The target was a metallohydrolase of the D-Ala-D-Ala carboxypeptidase family. Its binding site spread from a patch of strands onto the neighbouring loops and helices.

Target sequence: MLNAYSRRKDGNALLSRSFRVREFACRDGSDPLFVDSALVQLLQDIRDHFGAPVVITSGYRTAAHNKAVGGAPYSQHCYGRAADIRVAGVPVEQLAAYAETLLPGTGGIGRYPVKAGRAAGWVHVDVRPVKSRWTG

Starting design, an 80-residue minibinder: QIRSFFKFFKDHGINPKEFVQAILNYLRLEYREKNGDDDDDDDSDDKFREFLRVEGLKLFRENAPDLVKYLDDKIYKFFQ

Backbone model:
Amino acid sequence: MLNAYSRRKDGNALLSRSFRVREFACRDGSDPLFVDSALVQLLQDIRDHFGAPVVITSGYRTAAHNKAVGGAPYSQHCYGRAADIRVAGVPVEQLAAYAETLLPGTGGIGRYPVKAGRAAGWVHVDVRPVKSRWTG
Amino acid sequence: QIRSFFKFFKDHGINPKEFVQAILNYLRLEYREKNGDDDDDDDSDDKFREFLRVEGLKLFRENAPDLVKYLDDKIYKFFQ
């Protein structure tokens, strides 16, 4: 279920055992954000499986911020359903493969491996109802 | 559910421009999911703009009338 939060007032509130509201806030400093509870549960399951912190490098995005970072016009980040994540010591493929077991017929999963021009990789996960898989 | 977002942002004193932007983000998602991913972006953008002029404006008048002026500014800028 999609929920609304204030970064200023709710930032330290726990959404789950391991995740606080502020971790999902737009990197442009905007106060309001949306976070889907299914996304939080997905990330908590990933965190529990690997036994290591999940770092959210990008969560909710305002439309302006999404455009500034070159995001797709209808990015799931703009709707509070997506996160770009890393888990220290876990390669992109291993992280993405586990996320696929949690989302076998739904959700978006994007693999962003290390390559020329990208010094550190990440995985995009989202809880859209239609299955989507890609490599960026 | 949209009414609960209006209430939440109002109760938390969210800055008016950020409030409108957040609601428009949500409305654009809802509109796309309701009407599908149908092909031609030209028709989609026009249909969403009309939705905002009619239903979006009504929604703001009913739930946050003091923000209507920020909605008009956003719609105007979007078309510039």

The structures and binding effects described here, however plausible, were computed rather than measured.

In the starting model, Phe5, Phe8 and Phe9 of the binder's first helix covered the target's strands around Leu2, Ala4, Pro32 and Phe34. Ala22 and Tyr26 of the binder's second helix joined them there, and the rest of that helix ran on toward target Tyr60, Tyr74, Tyr79 and Arg81. Each variant was made from the running best and compared with it.

## Variant 1: F8V and H12K

The predicted binding call for F8V with H12K was a gain. In the binder's first helix, Phe8 had rested against target Ala4 and Tyr5, whereas the smaller valine reached only Ala4. Binder Lys12 kept the histidine's contacts with target Ser6 and Lys9, moved a backbone hydrogen bond from Lys9 to Arg8, and added a salt bridge to Asp10. Nearby, binder Ile14 picked up target Ser6 and Asp31.

A long, positive side chain suits an acidic loop residue, so the salt bridge was a plausible source of the gain, although neither substitution was tested alone. Both were carried forward in the new running best.

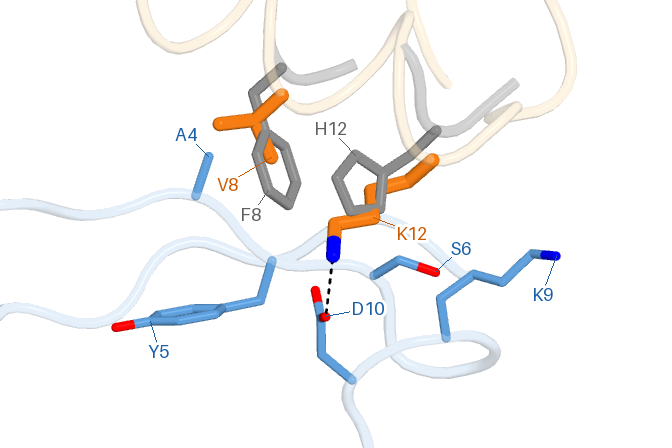
H12K and F8V beside target Ala4, Tyr5, Ser6, Lys9 and Asp10, with old side chains in gray, new ones in orange and target residues in blue. Throughout, dashed lines are the polar contacts of just the one model drawn; only those that persist from model to model count as bonds in the text.

## Variant 2: F9Y and E18W

For the F9Y and E18W variant, the predicted strength of binding shrank sharply. Binder Phe9, in the first helix, had sat against target Ala4, Pro32 and Phe34. Binder Glu18, in the second, had touched target Pro32 close to the similarly charged Asp31.

The variant could not be placed reliably on the target, leaving no new contacts to inspect. Tyrosine may have pushed a hydroxyl into a nonpolar patch, or tryptophan may have been too bulky, outweighing any relief of charge repulsion.

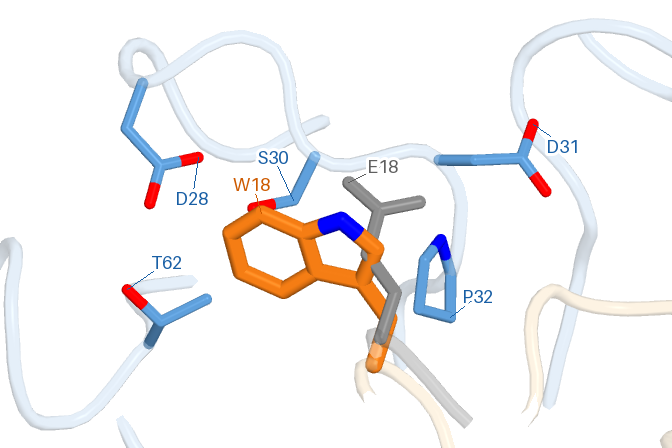
E18W with target Asp28, Ser30, Asp31, Pro32 and Thr62.

## Variant 3: L29Y and S44Q

With L29Y and S44Q, modelled binding held roughly steady. In the running best, Leu29 of the second helix lay against target Tyr74, Cys78 and Tyr79. Tyrosine kept these neighbours and added hydrogen bonds to the target backbone at Pro73 and Ser75. Binder loop position 44 had no lasting contact before or after.

A new hydrogen bond often just replaces one to water, which may explain the lack of benefit. The running best stayed as it was.

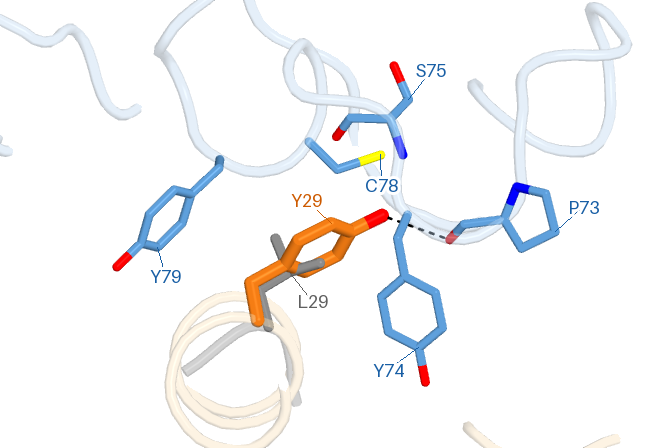
L29Y with target Pro73, Tyr74, Ser75, Cys78 and Tyr79.

## Variant 4: L29Y and R32K

The computed binding call for L29Y with R32K was essentially no change. This time binder Tyr29 met target Tyr74 and Tyr79 without reaching Cys78 or forming hydrogen bonds. Further along the second helix, Lys32 leaned on target Tyr74 as arginine had, consistent with both offering a long, positive side chain to the ring. Binder Ala22 gained contact with target Phe34, while binder Glu33 lost target Tyr79. Neither substitution was kept.

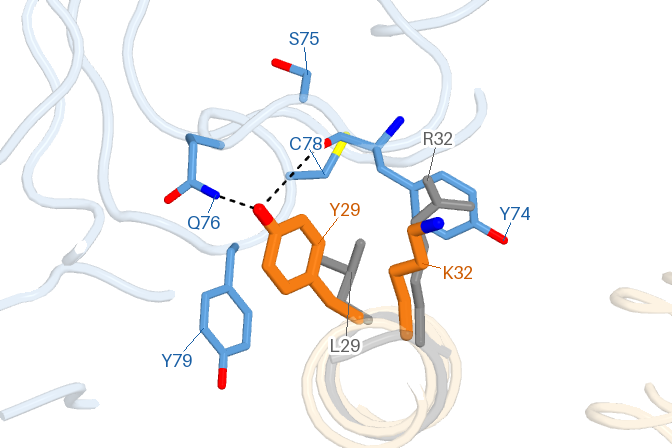
L29Y and R32K with target Tyr74, Ser75, Gln76, Cys78 and Tyr79.

## Variant 5: F5E and V8A

For the F5E and V8A variant, expected binding strength fell steeply. Binder Phe5 had nestled among target Leu2, Asn3, Ala4 and Phe34, but glutamate found no stable partner. The binder shifted on the target, and its residue 8, now alanine, left target Ala4 and only grazed Tyr74. Binder Ala22 and Ile23 met target Phe34, while binder Gln1 lost its hydrogen bond to the backbone of target Leu2.

Putting a charge in place of a ring on a largely nonpolar surface probably unseated the first helix, though trimming residue 8 may have contributed.

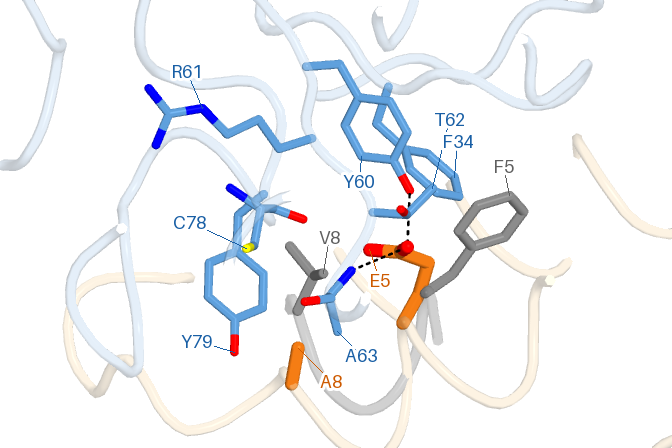
F5E and V8A, with the old binder laid onto the new pose, near target Phe34, Tyr60, Arg61, Cys78 and Tyr79.

## Variant 6: L29Y and D41L

When L29Y was tried with D41L, binding stayed about level in the model. Binder Tyr29 retained leucine's contacts with target Tyr74, Cys78 and Tyr79 and hydrogen-bonded to the backbone of Pro73. Binder Glu18 also gained a hydrogen bond, to the backbone of target Asp31. At binder loop position 41, neither aspartate nor leucine engaged the target consistently. Extra hydrogen bonds again brought no clear reward, and the pair was set aside.

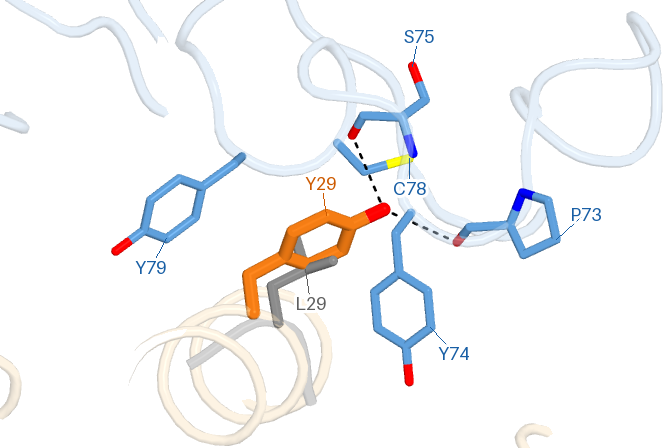
L29Y beside target Pro73, Tyr74, Ser75, Cys78 and Tyr79.

## Variant 7: D41L and K74E

The predicted call for D41L with K74E was a gain in binding. Where Asp41 had made no lasting contact, binder Leu41 now lay against target Tyr74. The binder's own residue 74, in its fourth helix, had no regular partner as either lysine or glutamate. Binder Glu18 and Asn25 gained hydrogen bonds to the target backbone at Asp31 and Arg61 respectively, and Asn25 also met target Cys78.

Leucine can cover an aromatic ring better than aspartate, but D41L had produced neither this contact nor a gain alongside L29Y. Tyr29 may have interfered there, or K74E may have helped indirectly here. Both D41L and K74E entered the running best.

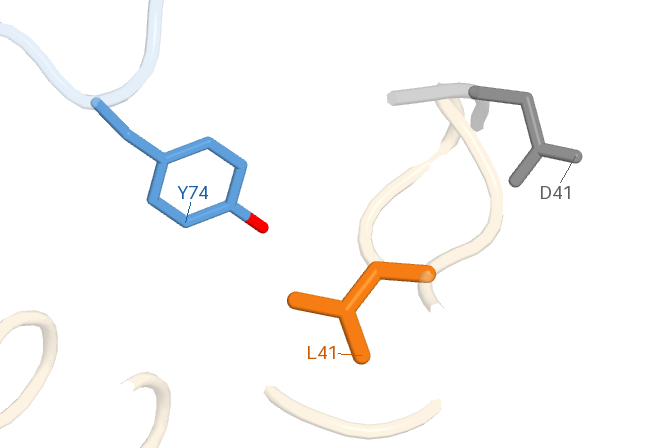
D41L and target Tyr74, with the old binder laid onto the new pose.

## Variant 8: R32K and D66E

For the R32K and D66E variant, the computed strength of binding persisted at about the same level. Binder Lys32 again took over arginine's contact with target Tyr74, and position 66 in the binder's fourth helix stayed out of the interface. Both substitutions preserved charge, which probably explained their mildness. Neither was adopted.

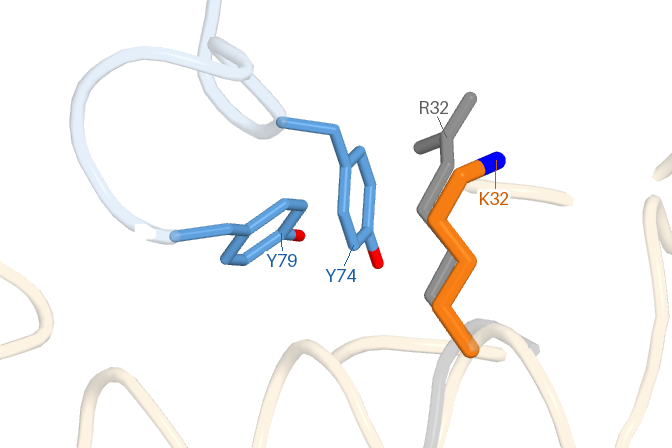
R32K with target Tyr74 and Tyr79.

## Variant 9: G13Q and D38S

With G13Q and D38S, predicted binding held about steady. Gly13, in the loop after the binder's first helix, had made a backbone hydrogen bond with target Arg8. Glutamine preserved it and added a hydrogen bond to target Lys9, while binder loop position 38 remained unengaged. A bond between flexible polar groups may barely repay the cost of ordering them. The running best was unchanged.

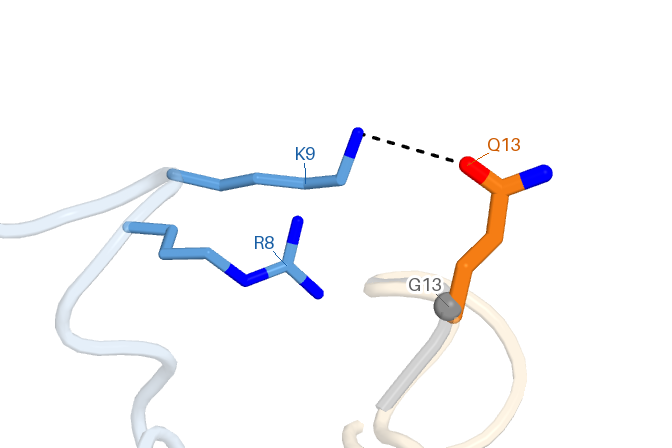
G13Q with target Arg8 and Lys9.

## Variant 10: N25K and L29F

The modelled binding call for N25K with L29F was a large loss. Asn25, in the binder's second helix, had hydrogen-bonded to target Tyr60 and to the backbone of Arg61 and Cys78. Binder Leu29 lay against target Tyr79 and Arg81 in this running best. No trustworthy arrangement of the new complex emerged.

Asparagine's short amide both donates and accepts hydrogen bonds, whereas lysine's longer, charged side chain only donates. Since position 29 had tolerated an aromatic ring, N25K was the likelier cause, though it was not isolated.

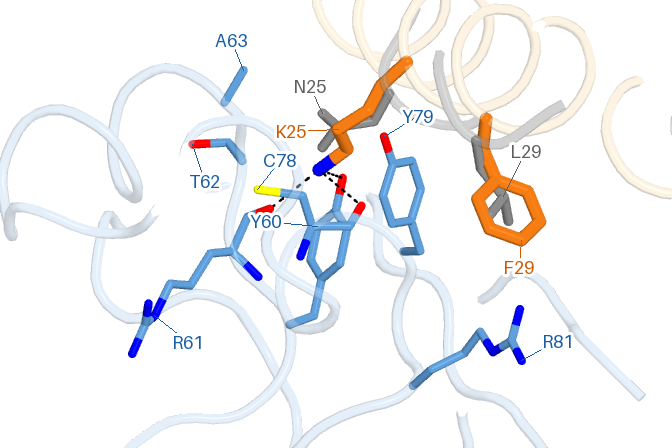
N25K and L29F with target Tyr60, Arg61, Cys78, Tyr79 and Arg81.

## Variant 11: F5L and Q80E

For the F5L and Q80E variant, predicted binding strength shrank. Binder Leu5 still touched target Phe34 but gave up phenylalanine's contacts with Leu2, Asn3 and Ala4. At the binder's C-terminus, Glu80 kept glutamine's backbone hydrogen bond with target Lys67, and binder Lys12 gained one with target Lys9.

The reduced coverage suggested that position 5 needed the breadth of a ring as well as nonpolar character, although an effect of the added terminal charge could not be excluded.

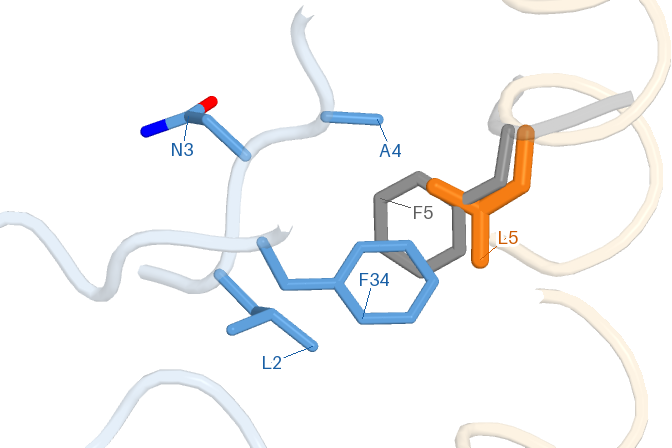
F5L with target Leu2, Asn3, Ala4 and Phe34.

## Variant 12: R28N and Q80F

When R28N and Q80F were tried, computed binding hardly moved. In the binder's second helix, Asn28 touched target Tyr79 where arginine had touched Tyr74. Binder Phe80 only brushed target Lys67, but the backbone hydrogen bonding passed to binder Phe78 and Phe79. These exchanges may have roughly cancelled, and the pair was not carried forward.

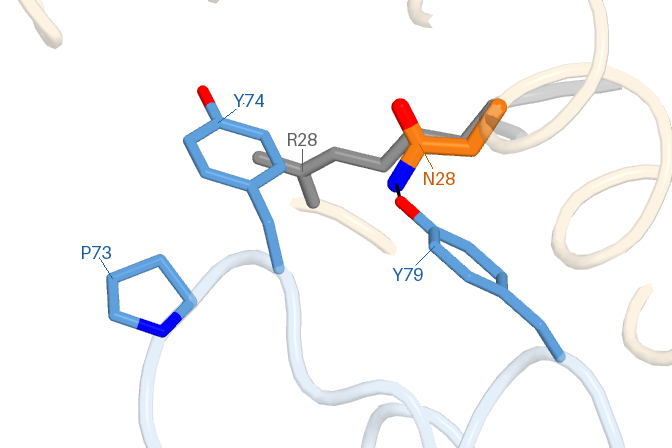
R28N with target Pro73, Tyr74 and Tyr79.

## Variant 13: L29W and D38G

The predicted binding call for L29W with D38G was no real change. Binder Trp29 kept leucine's contact with target Tyr79 but not with Arg81, which also lost its salt bridge to binder Glu33. Binder loop position 38 still had no settled partner. Position 29 apparently had room for a large ring, and the salt bridge seemed dispensable. Neither substitution was retained.

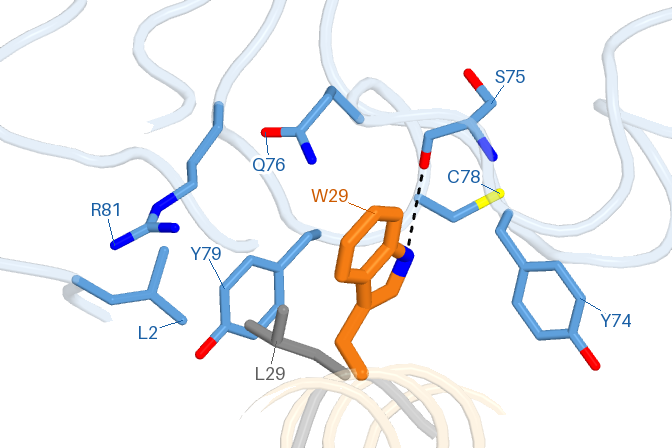
L29W with target Leu2, Tyr74, Cys78, Tyr79 and Arg81.

## Variant 14: K12P and D38Y

For the K12P and D38Y variant, modelled binding strength shrank greatly. Binder Pro12 lost all of lysine's contacts with target Ser6, Arg8, Lys9 and Asp10, and binder Ile14 came away from target Asp31 and Pro32. Binder Tyr38, replacing an unengaged aspartate, merely skimmed target Tyr74 and Pro129. New contacts, including a salt bridge from binder Asp11 to target Lys9, did not compensate.

Proline lacks both lysine's charge and a backbone amide hydrogen, so it probably distorted the end of the first helix while removing the salt bridge. D38Y may also have played a part.

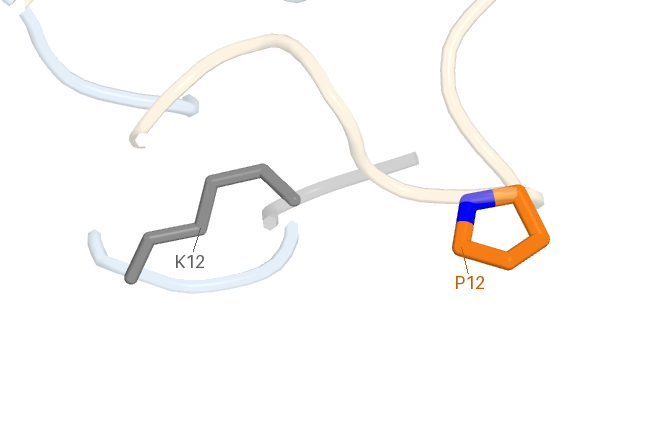
K12P, with the old binder laid onto the new pose and no target residue near enough to draw.

## Variant 15: R32L and D45N

With R32L and D45N, binding dropped in the model. Binder Leu32 still touched target Tyr74, as arginine had. However, the hydrogen bond from binder loop residue Asp45 to that tyrosine vanished with asparagine, and binder Arg28 lost contact with it too.

A carboxylate generally accepts a hydrogen bond more strongly than an amide, and position 32 may have preferred a positive side chain, given that lysine was tolerated. Either substitution could have caused the loss.

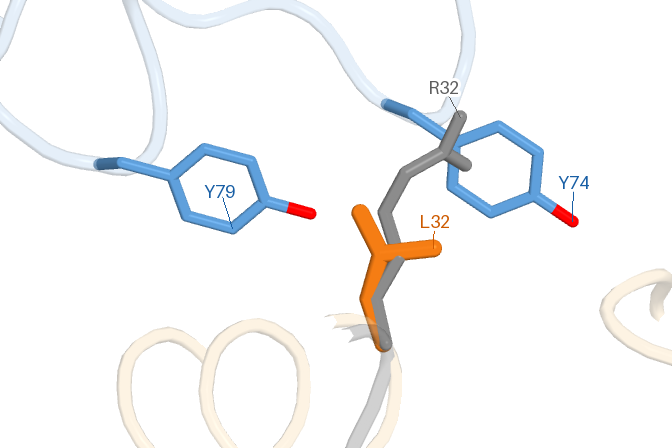
R32L with target Tyr74 and Tyr79.

## Variant 16: A22Y and L29A

The computed binding call for A22Y with L29A was a heavy loss. In the binder's second helix, Ala22 had sat against target Pro32, and Leu29 against target Tyr79 and Arg81. The variant's placement was too uncertain to read contacts from. Tyrosine may have overfilled a space suited to a methyl group, while alanine at 29 may have removed bulk that leucine, tyrosine and tryptophan all supplied.

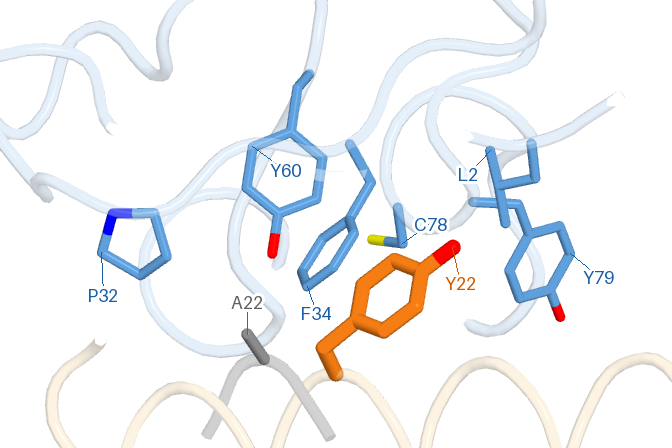
A22Y with target Leu2, Pro32, Phe34, Tyr60, Cys78 and Tyr79.

## Variant 17: L29Y and V54T

For the L29Y and V54T variant, expected binding strength remained much the same. Binder Tyr29 matched leucine's contacts with target Tyr79 and Arg81, and position 54 in the binder's third helix stayed outside the interface. The salt bridge between binder Glu33 and target Arg81 again disappeared without evident cost. The pair was not kept.

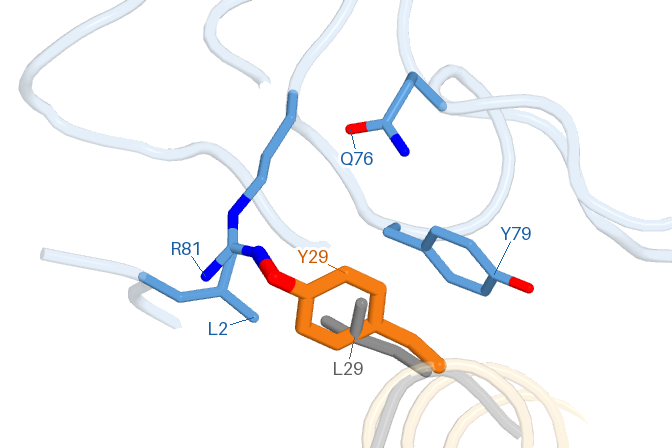
L29Y with target Leu2, Gln76, Tyr79 and Arg81.

## The overall best

Variant 7, carrying F8V, H12K, D41L and K74E, was the overall best. It was predicted to bind far better than the starting design, and its interface was modelled with confidence.

Its sequence: QIRSFFKVFKDKGINPKEFVQAILNYLRLEYREKNGDDDDLDDSDDKFREFLRVEGLKLFRENAPDLVKYLDDEIYKFFQ

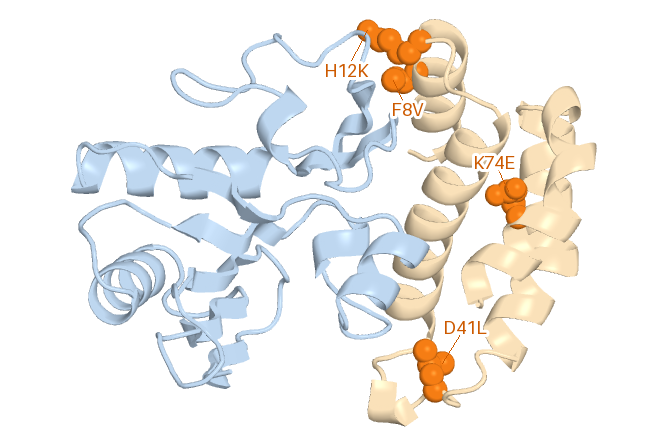
The whole final complex, with the target in pale blue, the binder in pale orange and side chains that differ from the start as orange spheres.

## What the target wanted

The predictions favored nonpolar cover for target Leu2, Ala4, Pro32 and Phe34, supplied by phenylalanines at binder positions 5 and 9 and a small alanine at 22, with valine sufficient at 8. Around that patch, they favored binder Lys12 facing target Asp10, and binder Asn25 bonding to target Tyr60 and the nearby backbone. Target Tyr74 was well served by binder Leu41, Asp45 and a long, positive side chain at 32. Binder position 29 accepted leucine, tyrosine or tryptophan, and extra hydrogen bonds there or at 13 brought no clear benefit.

Because substitutions came in pairs, these assignments remained inferences. Within that limit, the predictions argued against a charged or smaller residue at binder position 5, proline at 12, lysine at 25 and added bulk at 9, 18 or 22, and against cutting 29 down to alanine or neutralizing 32 and 45 together.